# Substitutions in an antibody against ferrous iron transport protein A

The surface this antibody covers on Propionispora ferrous iron transport protein A centres on a largely hydrophobic loop, bordered by strands and helices bearing polar and charged groups. The binder is an Fv, a pair of heavy-chain and light-chain variable domains. All structures and binding effects here come from computation, not experiment.

Target sequence: MNLTQLKSGDAGLITALQRLSGADQRKLIAFGLVPGALLQVLQTMPVYVVKIENTELALDYEMARAIVVRRKF

Starting design: VH: EVQLQQSGPDLVKPGASVKISCKTSGYTFTESIMHWVKQSHGKSLEWIGGIFIPQDEYSYNQKFKDKATMTVDKSSSTGYMELRSLTSEDSAVYYCTRMDYSEDSGSTRFYWGQGTLVTVSS VL: DIQMTQTTSSLSASLGDRVTITCSASQGFIRFFNWYQQKPDGTVKLLIYYRDKLASGVPSRFSGSGSGTDYSLTISNLEPEDIATYYCQQFLNLPLTFGGGTKLEIK

Predicted structure:
Amino acid sequence: MNLTQLKSGDAGLITALQRLSGADQRKLIAFGLVPGALLQVLQTMPVYVVKIENTELALDYEMARAIVVRRKF
Amino acid sequence: EVQLQQSGPDLVKPGASVKISCKTSGYTFTESIMHWVKQSHGKSLEWIGGIFIPQDEYSYNQKFKDKATMTVDKSSSTGYMELRSLTSEDSAVYYCTRMDYSEDSGSTRFYWGQGTLVTVSS
Amino acid sequence: DIQMTQTTSSLSASLGDRVTITCSASQGFIRFFNWYQQKPDGTVKLLIYYRDKLASGVPSRFSGSGSGTDYSLTISNLEPEDIATYYCQQFLNLPLTFGGGTKLEIK
């Protein structure tokens, strides 16, 4: 499943990144959005906002769809 | 093409309610966010609320939480907004809008309905 | 709430002119920012999304720019069809907020 299938308050384990430009991939890596990282969804509207460790990052829908996750309970 | 077709104009009495429809075509309704926007005569645009349809997630501008109720009918790809306890301050043009999540698009797009004029008689 | 301010409410220009419409935000770092055109008949369409990206089907004479809290829409060669009111809008946070609009008229 991808990040856009998670709701506010959900946690997800990143398993892969897909269909990203080199620039977009570098942005995600710089903020710790990599396979093995745990994220929490803070906001789904109007754009996705996620928390990684102590960093909050706003993602457009193209980036959010590119993040493959497994739901974490 | 993506189209949002709104119901026609309404002339209503103070204290009454009105329900505006927004029928969509040309995209997958269940993969979208539908927003409602008010435009008072010649003035700025105000966000009323939005529905993230994939998650059935509703959010209202605090200003409108006691005035507006948004609903969707997924089977007909139609969104609705009901305005209650109408006063002259509710006379405005109301728009529905949506975001396109198409994976083939390199961008997110906002599409707008044609607007619905609501006139509350004095 | 993020406030969007368009200080110029109306603007007159001649055909062929370069026109710049400005918008300021109460917060910086807004790349989740659109420009809309509203025609006199009430029809609204997207011109610029993500601050500086041209929407599909929009003429290349339209462009967007911005940094910090200040954003601009530029029309490089004004045409009669550009008679409209132009609105900026942020979509980073709810509530979605719009500028007050700039009405563009042809002399």
């Amino acid at each position: 499943m991808n990040l856009t299938q998670l709701k506010s308050g959900d946690a997800g384990l990143i398993t892969a990144l897909q269909r990203l430009s080199g620039a977009d991939q570098r942005k995600l890596i710089a903020f710790g959005l990599v396979p093995g990282a745990l994220l929490q969804v803070l906001q789904t509207m109007p754009v996705y906002v996620v928390k990684i460790e102590n960093t909050e990052l706003a993602l457009d829908y193209e980036m959010a769809r590119a993040i493959v996750v497994r739901r974490k309970f | 093409e993506v189209q949002l077709q709104q119901s026609g104009p309404d002339l209503v009495k103070p204290g009454a309610s009105v329900k505006i429809s927004c029928k969509t075509s040309g995209y997958t309704f269940t993969e979208s966010i539908m927003h409602w926007v008010k435009q008072s005569h010649g003035k700025s645009l105000e966000w009323i609320g939005g529905i993230f349809i994939p998650q059935d997630e509703y959010s209202y501008n605090q200003k409108f939480k006691d005035k507006a109720t948004m609903t969707v009918d997924k089977s007909s790809s139609t969104g609705y907004m009901e305005l209650r306890s109408l006063t002259s301050e509710d006379s405005a043009v109301y728009y529905c809008t949506r975001m396109d999540y198409s994976e083939d698009s390199g961008s997110t797009r906002f599409y707008w309905g044609q607007g619905t004029l609501v006139t509350v008689s004095s | 709430d993020i406030q969007m301010t368009q200080t110029t409410s109306s603007l007159s220009a001649s055909l062929g002119d370069r026109v710049t419409i400005t918008c300021s935000a109460s917060q910086g770092f807004i790349r989740f920012f659109n420009w809309y055109q509203q025609k006199p008949d009430g029809t609204v369409k997207l011109l610029i999304y993500y601050r500086d990206k041209l929407a599909s089907g929009v003429p290349s004479r339209f462009s967007g720019s911005g940094s910090g809290t200040d954003y601009s829409l530029t029309i490089s060669n004004l045409e009669p069809e550009d008679i409209a009111t132009y609105y900026c809008q942020q979509f980073l946070n709810l509530p979605l907020t719009f500028g007050g609009g700039t009405k563009l008229e042809i002399k």

Numbering runs sequentially along each chain, not by an antibody scheme. At the outset, both chains surround target Met45, Pro46 and Val47, while CDR-H3 reaches target Tyr61 and Arg65. Each mutant is compared with the parent, the best design so far.

## Heavy-chain p.Tyr101Phe

We look first at p.Tyr101Phe in CDR-H3, which is predicted to enhance binding greatly. Tyrosine lies against target Tyr61 and hydrogen-bonds to it. Phenylalanine gives up that bond but keeps the packing, and its backbone bonds to target Arg65. Heavy-chain Ile33, Gln55 and Glu57 also gain contacts. The ring appears to be the useful part, and removing its hydroxyl may let the surfaces settle together. This mutant becomes the parent.

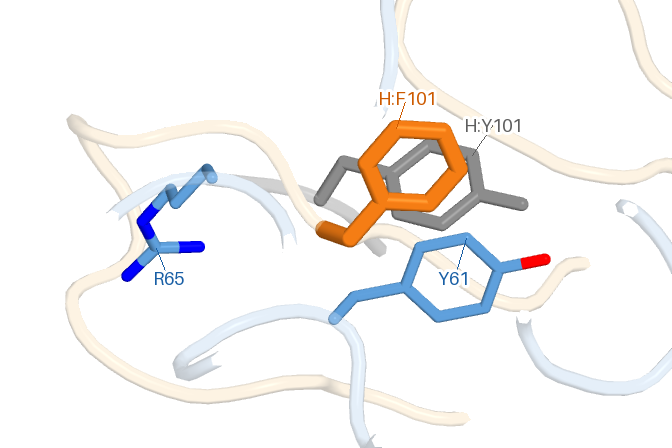
Heavy-chain p.Tyr101Phe, with the old side chain gray, the new one orange, and target Tyr61 and Arg65 blue. In every panel, a dashed line is a polar contact in that particular model; some don't hold up in repeat predictions, and the text doesn't count them.

## Light-chain p.Phe32Ile

As for p.Phe32Ile in CDR-L1, the mutant is predicted to bind far more loosely. Phenylalanine spreads across target Val47, Ala58, Leu59 and Asp60. The mutant cannot be placed reliably, so its contacts are unknown, but a smaller, branched side chain probably cannot cover the same patch. The parent stands.

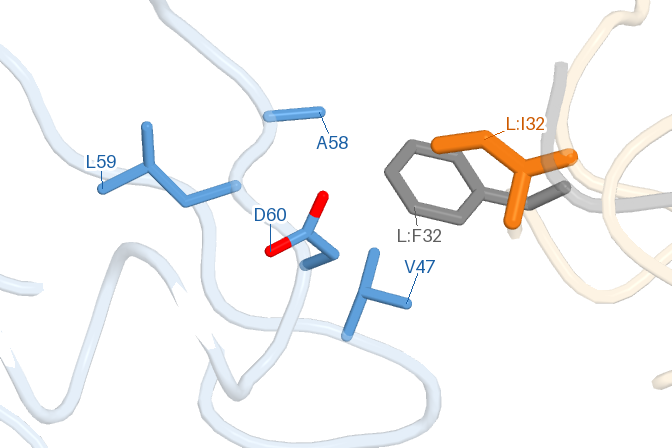
Light-chain p.Phe32Ile laid onto the parent's pose, beside target Val47, Ala58, Leu59 and Asp60.

## Heavy-chain p.Phe52Ile

With p.Phe52Ile in place in CDR-H2, predicted binding falls sharply. The ring meets target Thr44, Met45, Tyr48 and Tyr61, whereas isoleucine reaches neither tyrosine. The binder shifts, and heavy-chain Ile33 loses target Met45 and Pro46. Packing among aromatic rings plausibly holds this region in register, and phenylalanine stays.

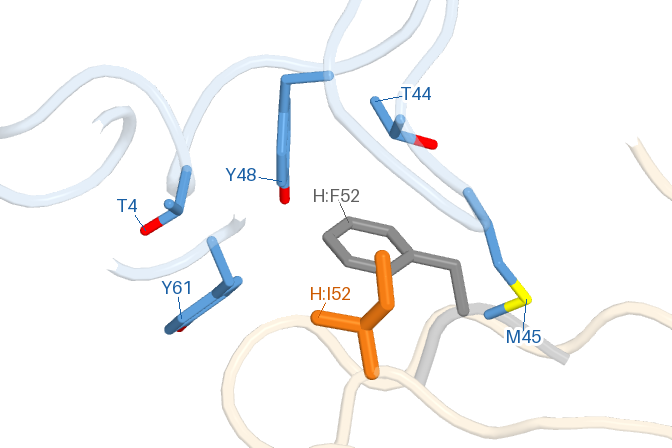
Heavy-chain p.Phe52Ile with target Thr4, Thr44, Met45, Tyr48 and Tyr61.

## Heavy-chain p.Ile33Leu

Checked computationally, p.Ile33Leu in CDR-H1 looks like a major downgrade and is dropped. Isoleucine nestles against target Met45, Pro46 and Tyr61; the mutant has no dependable binding geometry. Because these side chains are isomers, the position of the branch seems to matter beyond hydrophobicity alone.

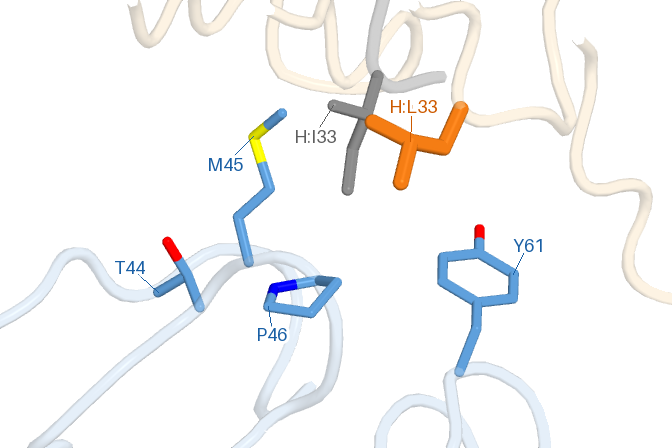
Heavy-chain p.Ile33Leu with target Thr44, Met45, Pro46 and Tyr61.

## Light-chain p.Phe91Trp

In essence, p.Phe91Trp in CDR-L3 pushes predicted binding upward. Phenylalanine touches target Pro46 and Val47, and tryptophan only Val47. Elsewhere, heavy-chain Gln55 trades several contacts for hydrogen bonds to target Tyr48 and the Leu6 backbone, while heavy-chain Glu57 gains target Met45. The larger ring may therefore help indirectly, by adjusting how the heavy chain sits. The substitution is carried forward.

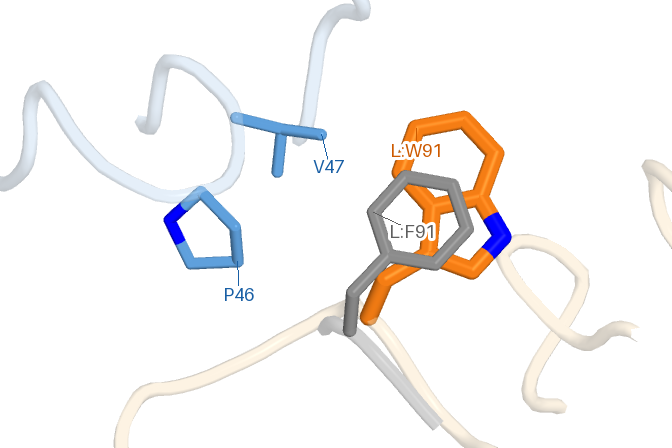
Light-chain p.Phe91Trp with target Pro46 and Val47.

## Heavy-chain p.Gln55Asn

We turn to p.Gln55Asn in CDR-H2, where the prediction is greatly reduced binding. Glutamine hydrogen-bonds to target Tyr48 and the backbone of target Thr4 and Leu6. Asparagine merely rests against target Lys7. One methylene shorter, it probably cannot bring its amide to those partners. Glutamine is retained.

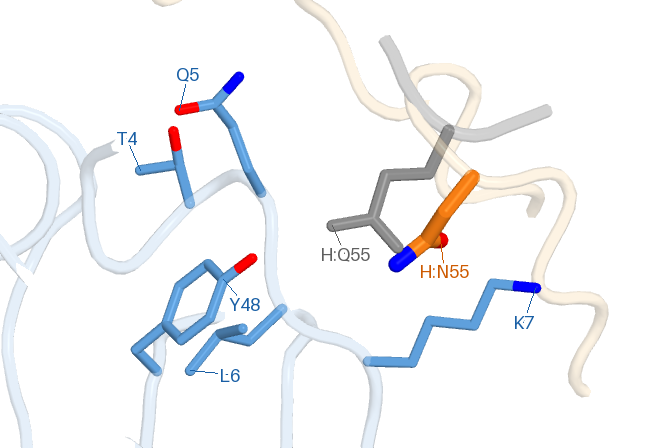
Heavy-chain p.Gln55Asn with target Thr4, Gln5, Leu6, Lys7 and Tyr48.

## Light-chain p.Leu94Asp

Regarding p.Leu94Asp in CDR-L3, we expect a much looser hold on the target. Leucine covers target Met45 and Pro46, which aspartate only grazes. Heavy-chain Glu31 gains a hydrogen bond to target Tyr61, but other heavy-chain contacts disappear. A carboxylate is costly to strip of water, and this nonpolar patch likely offers little in return. Leucine remains.

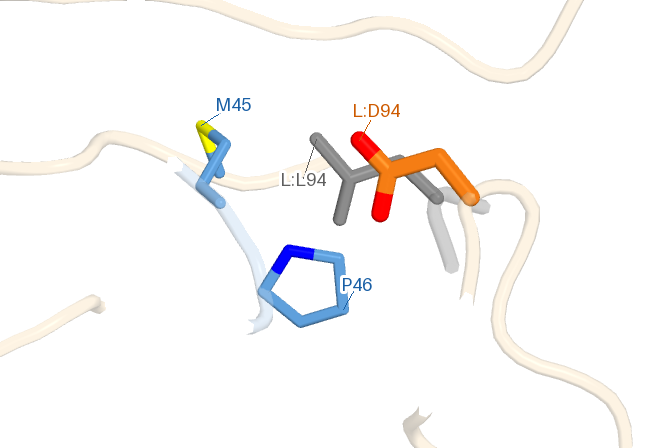
Light-chain p.Leu94Asp with target Met45 and Pro46.

## Heavy-chain p.Ser107Asn

With p.Ser107Asn in CDR-H3, computed binding drops steeply, so the parent is kept. Serine only brushes target Glu62, and the mutant's placement is uncertain. So faint a contact does not explain the loss, though the loop may need a small residue here.

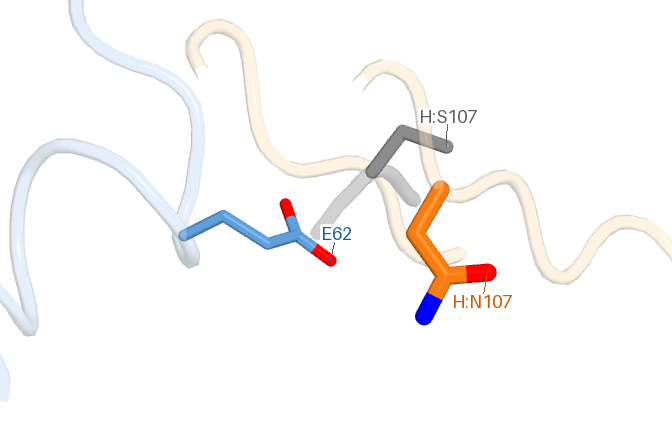
Heavy-chain p.Ser107Asn laid onto the parent's pose, near target Glu62.

## Light-chain p.Leu92Ile

When modelled, p.Leu92Ile in CDR-L3 looks like a large step down and is set aside. Both residues hydrogen-bond to target Gln43 through their backbone. The losses lie elsewhere: heavy-chain Met99 leaves target Pro46, and heavy-chain Thr108 releases target Glu62. Branching nearer the backbone may disturb the neighbouring CDR-H3.

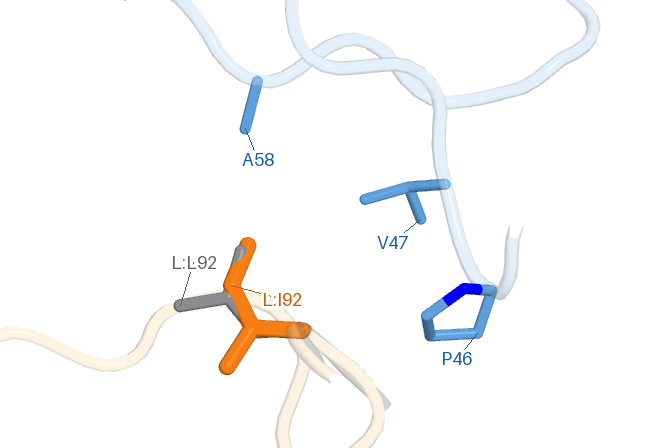
Light-chain p.Leu92Ile with target Pro46, Val47 and Ala58.

## Heavy-chain p.Asp100Ser

Put simply, p.Asp100Ser in CDR-H3 drives predicted binding far downward. Aspartate scarcely meets target Glu62, and serine makes no lasting contact. Yet the backbones of heavy-chain Phe101 and Thr108 lose their bonds to target Arg65 and Glu62, respectively. Aspartate, which stays, may help organize the loop.

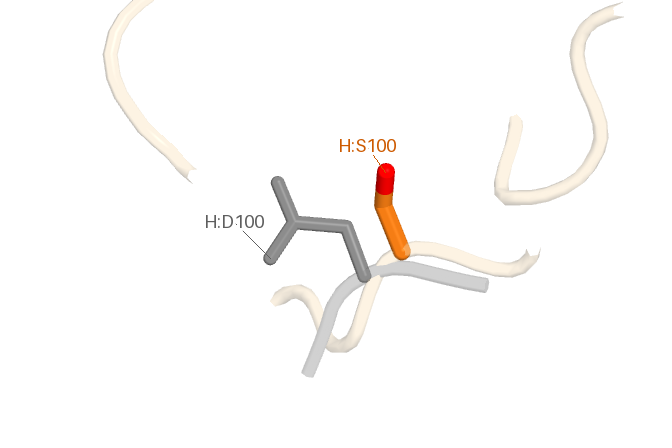
Heavy-chain p.Asp100Ser, with no target residue close enough to draw.

## Light-chain p.Asn93Tyr

Consider p.Asn93Tyr in CDR-L3: the predicted call is much weaker binding. Asparagine hydrogen-bonds to target Gln43, whereas tyrosine only leans on it. A bulky ring seems a poor exchange for a compact polar partner, and the parent is unchanged.

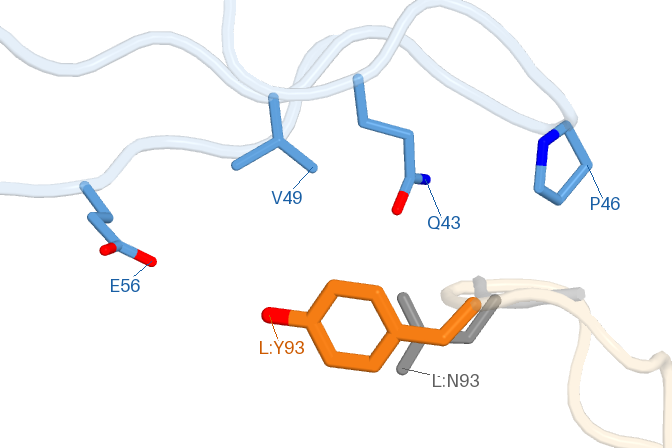
Light-chain p.Asn93Tyr with target Gln43, Pro46, Val49 and Glu56.

## Heavy-chain p.Thr108Ser

As for p.Thr108Ser in CDR-H3, the modelled mutant binds far more loosely and is discarded. Threonine bonds to target Glu62 through both backbone and side chain. Serine keeps a hydroxyl but no stable contact, and heavy-chain Glu103 now sits near the like-charged target Asp60. Heavy-chain Ile33 and Gln55 lose contacts too. Threonine's methyl group may steady the loop's binding shape.

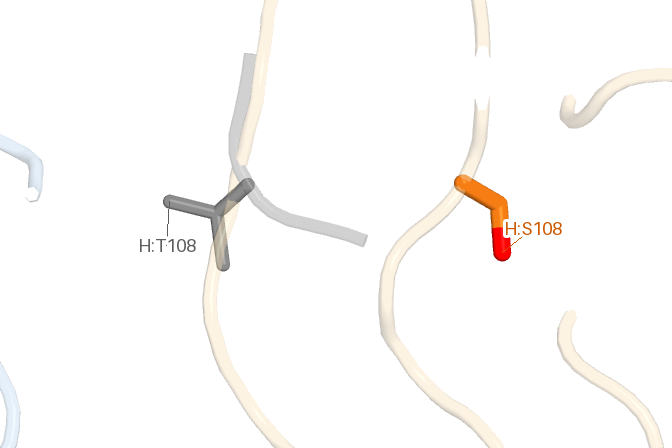
Heavy-chain p.Thr108Ser, with the parent laid onto the mutant's pose and no target residue within drawing range.

## Heavy-chain p.Ser105His

Once p.Ser105His is in CDR-H3, expected binding falls a long way. Either residue just skims target Glu62, so the local contact offers no explanation. Farther off, heavy-chain Ile33 loses target Pro46, and heavy-chain Gln55 loses its bonds to target Leu6 and Tyr48, suggesting a wider disturbance. Serine is kept.

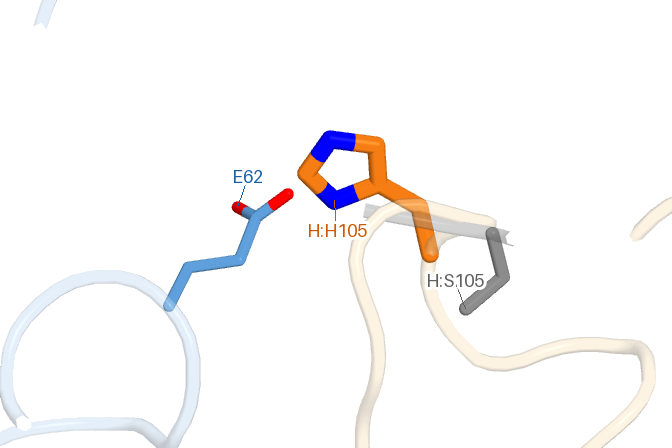
Heavy-chain p.Ser105His near target Glu62, with the parent laid onto the mutant's pose.

## Heavy-chain p.Gln55Trp

Checked by computation, p.Gln55Trp in CDR-H2 looks like a severe downgrade. No trustworthy arrangement emerges, and tryptophan is unlikely to reproduce glutamine's bonds to target Thr4, Leu6 and Tyr48. Together with the asparagine mutant, this suggests that the site needs both reach and a slender polar tip. Glutamine stays.

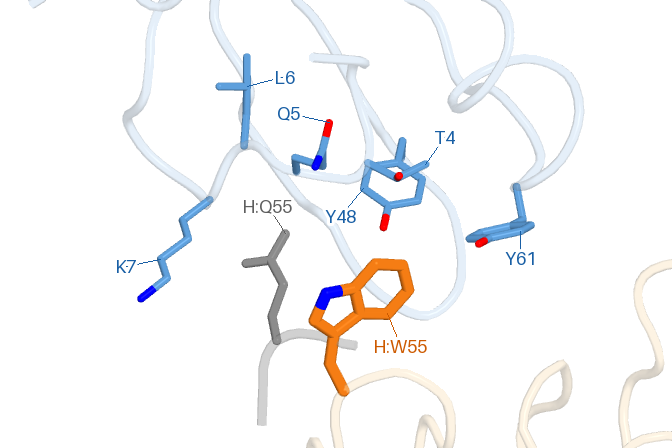
Heavy-chain p.Gln55Trp with target Thr4, Gln5, Leu6, Lys7, Tyr48 and Tyr61.

## Heavy-chain p.Gly50Leu

In short, p.Gly50Leu in CDR-H2 pushes predicted binding sharply downward and is not adopted. Glycine makes only glancing contact with target Met45, and the mutant cannot be positioned with confidence. There may be no room here for leucine's side chain.

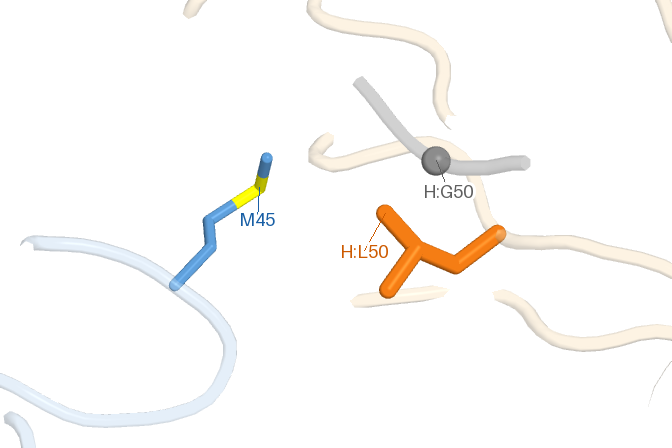
Heavy-chain p.Gly50Leu with target Met45.

## Heavy-chain p.Pro54Ile

We look now at p.Pro54Ile in CDR-H2, which is predicted to enhance binding. Neither residue touches the target consistently, and heavy-chain Gln55 even loses its bond to the target Leu6 backbone. The contacts do not explain the gain, although removing proline's constraint might relax the loop. The substitution is kept.

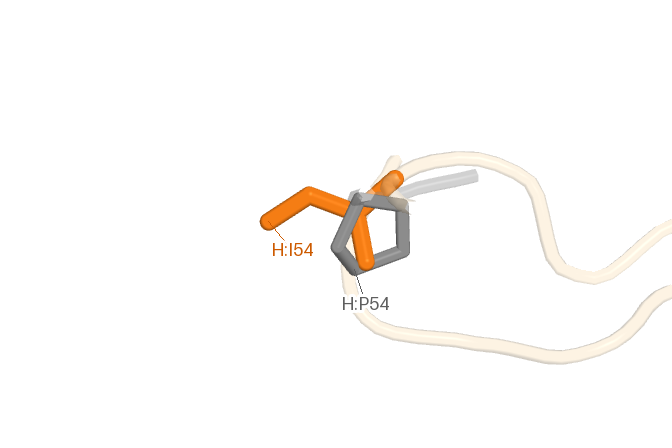
Heavy-chain p.Pro54Ile, with no target residue near enough to show.

## The resulting design

The best design overall combines heavy-chain p.Tyr101Phe and p.Pro54Ile with light-chain p.Phe91Trp, and is predicted to bind far better than the starting antibody.

Final design: VH: EVQLQQSGPDLVKPGASVKISCKTSGYTFTESIMHWVKQSHGKSLEWIGGIFIIQDEYSYNQKFKDKATMTVDKSSSTGYMELRSLTSEDSAVYYCTRMDFSEDSGSTRFYWGQGTLVTVSS VL: DIQMTQTTSSLSASLGDRVTITCSASQGFIRFFNWYQQKPDGTVKLLIYYRDKLASGVPSRFSGSGSGTDYSLTISNLEPEDIATYYCQQWLNLPLTFGGGTKLEIK

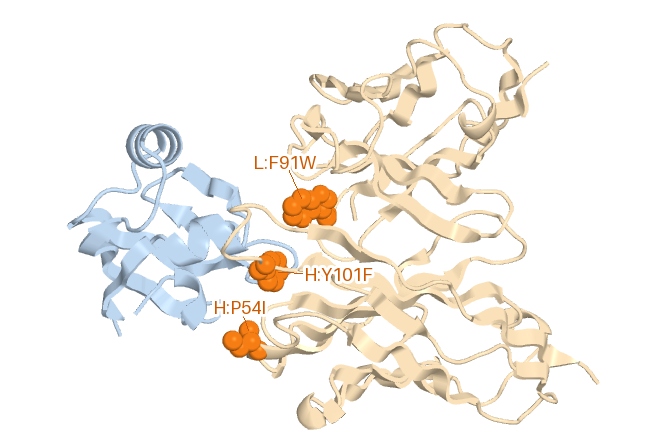
The whole final complex, with the target pale blue, the binder pale orange and the substituted side chains as orange spheres.

## What this target wants

The predictions favor a closely fitted hydrophobic surround for target Met45, Pro46 and Val47. They prefer aromatic rings at heavy-chain Phe52 and light-chain Phe32 and Trp91, with aliphatic side chains at heavy-chain Ile33 and light-chain Leu94. Against target Tyr61, they favor the hydroxyl-free ring of heavy-chain Phe101.

Around this core, they favor polar groups of the proper length and shape: heavy-chain Gln55 for target Tyr48 and the Thr4 backbone, heavy-chain Thr108 for target Glu62, and light-chain Asn93 for target Gln43. Residues with little direct contact count too, with heavy-chain Gly50, Ile54, Asp100, Ser105 and Ser107 each preferred over the alternative modelled.

The predictions argue against shrinking the interface rings, putting an acid at light-chain position 94, or enlarging small loop residues. They also warn against assuming that a conservative substitution is harmless, since moving or removing a single methyl group can cost much of the predicted binding.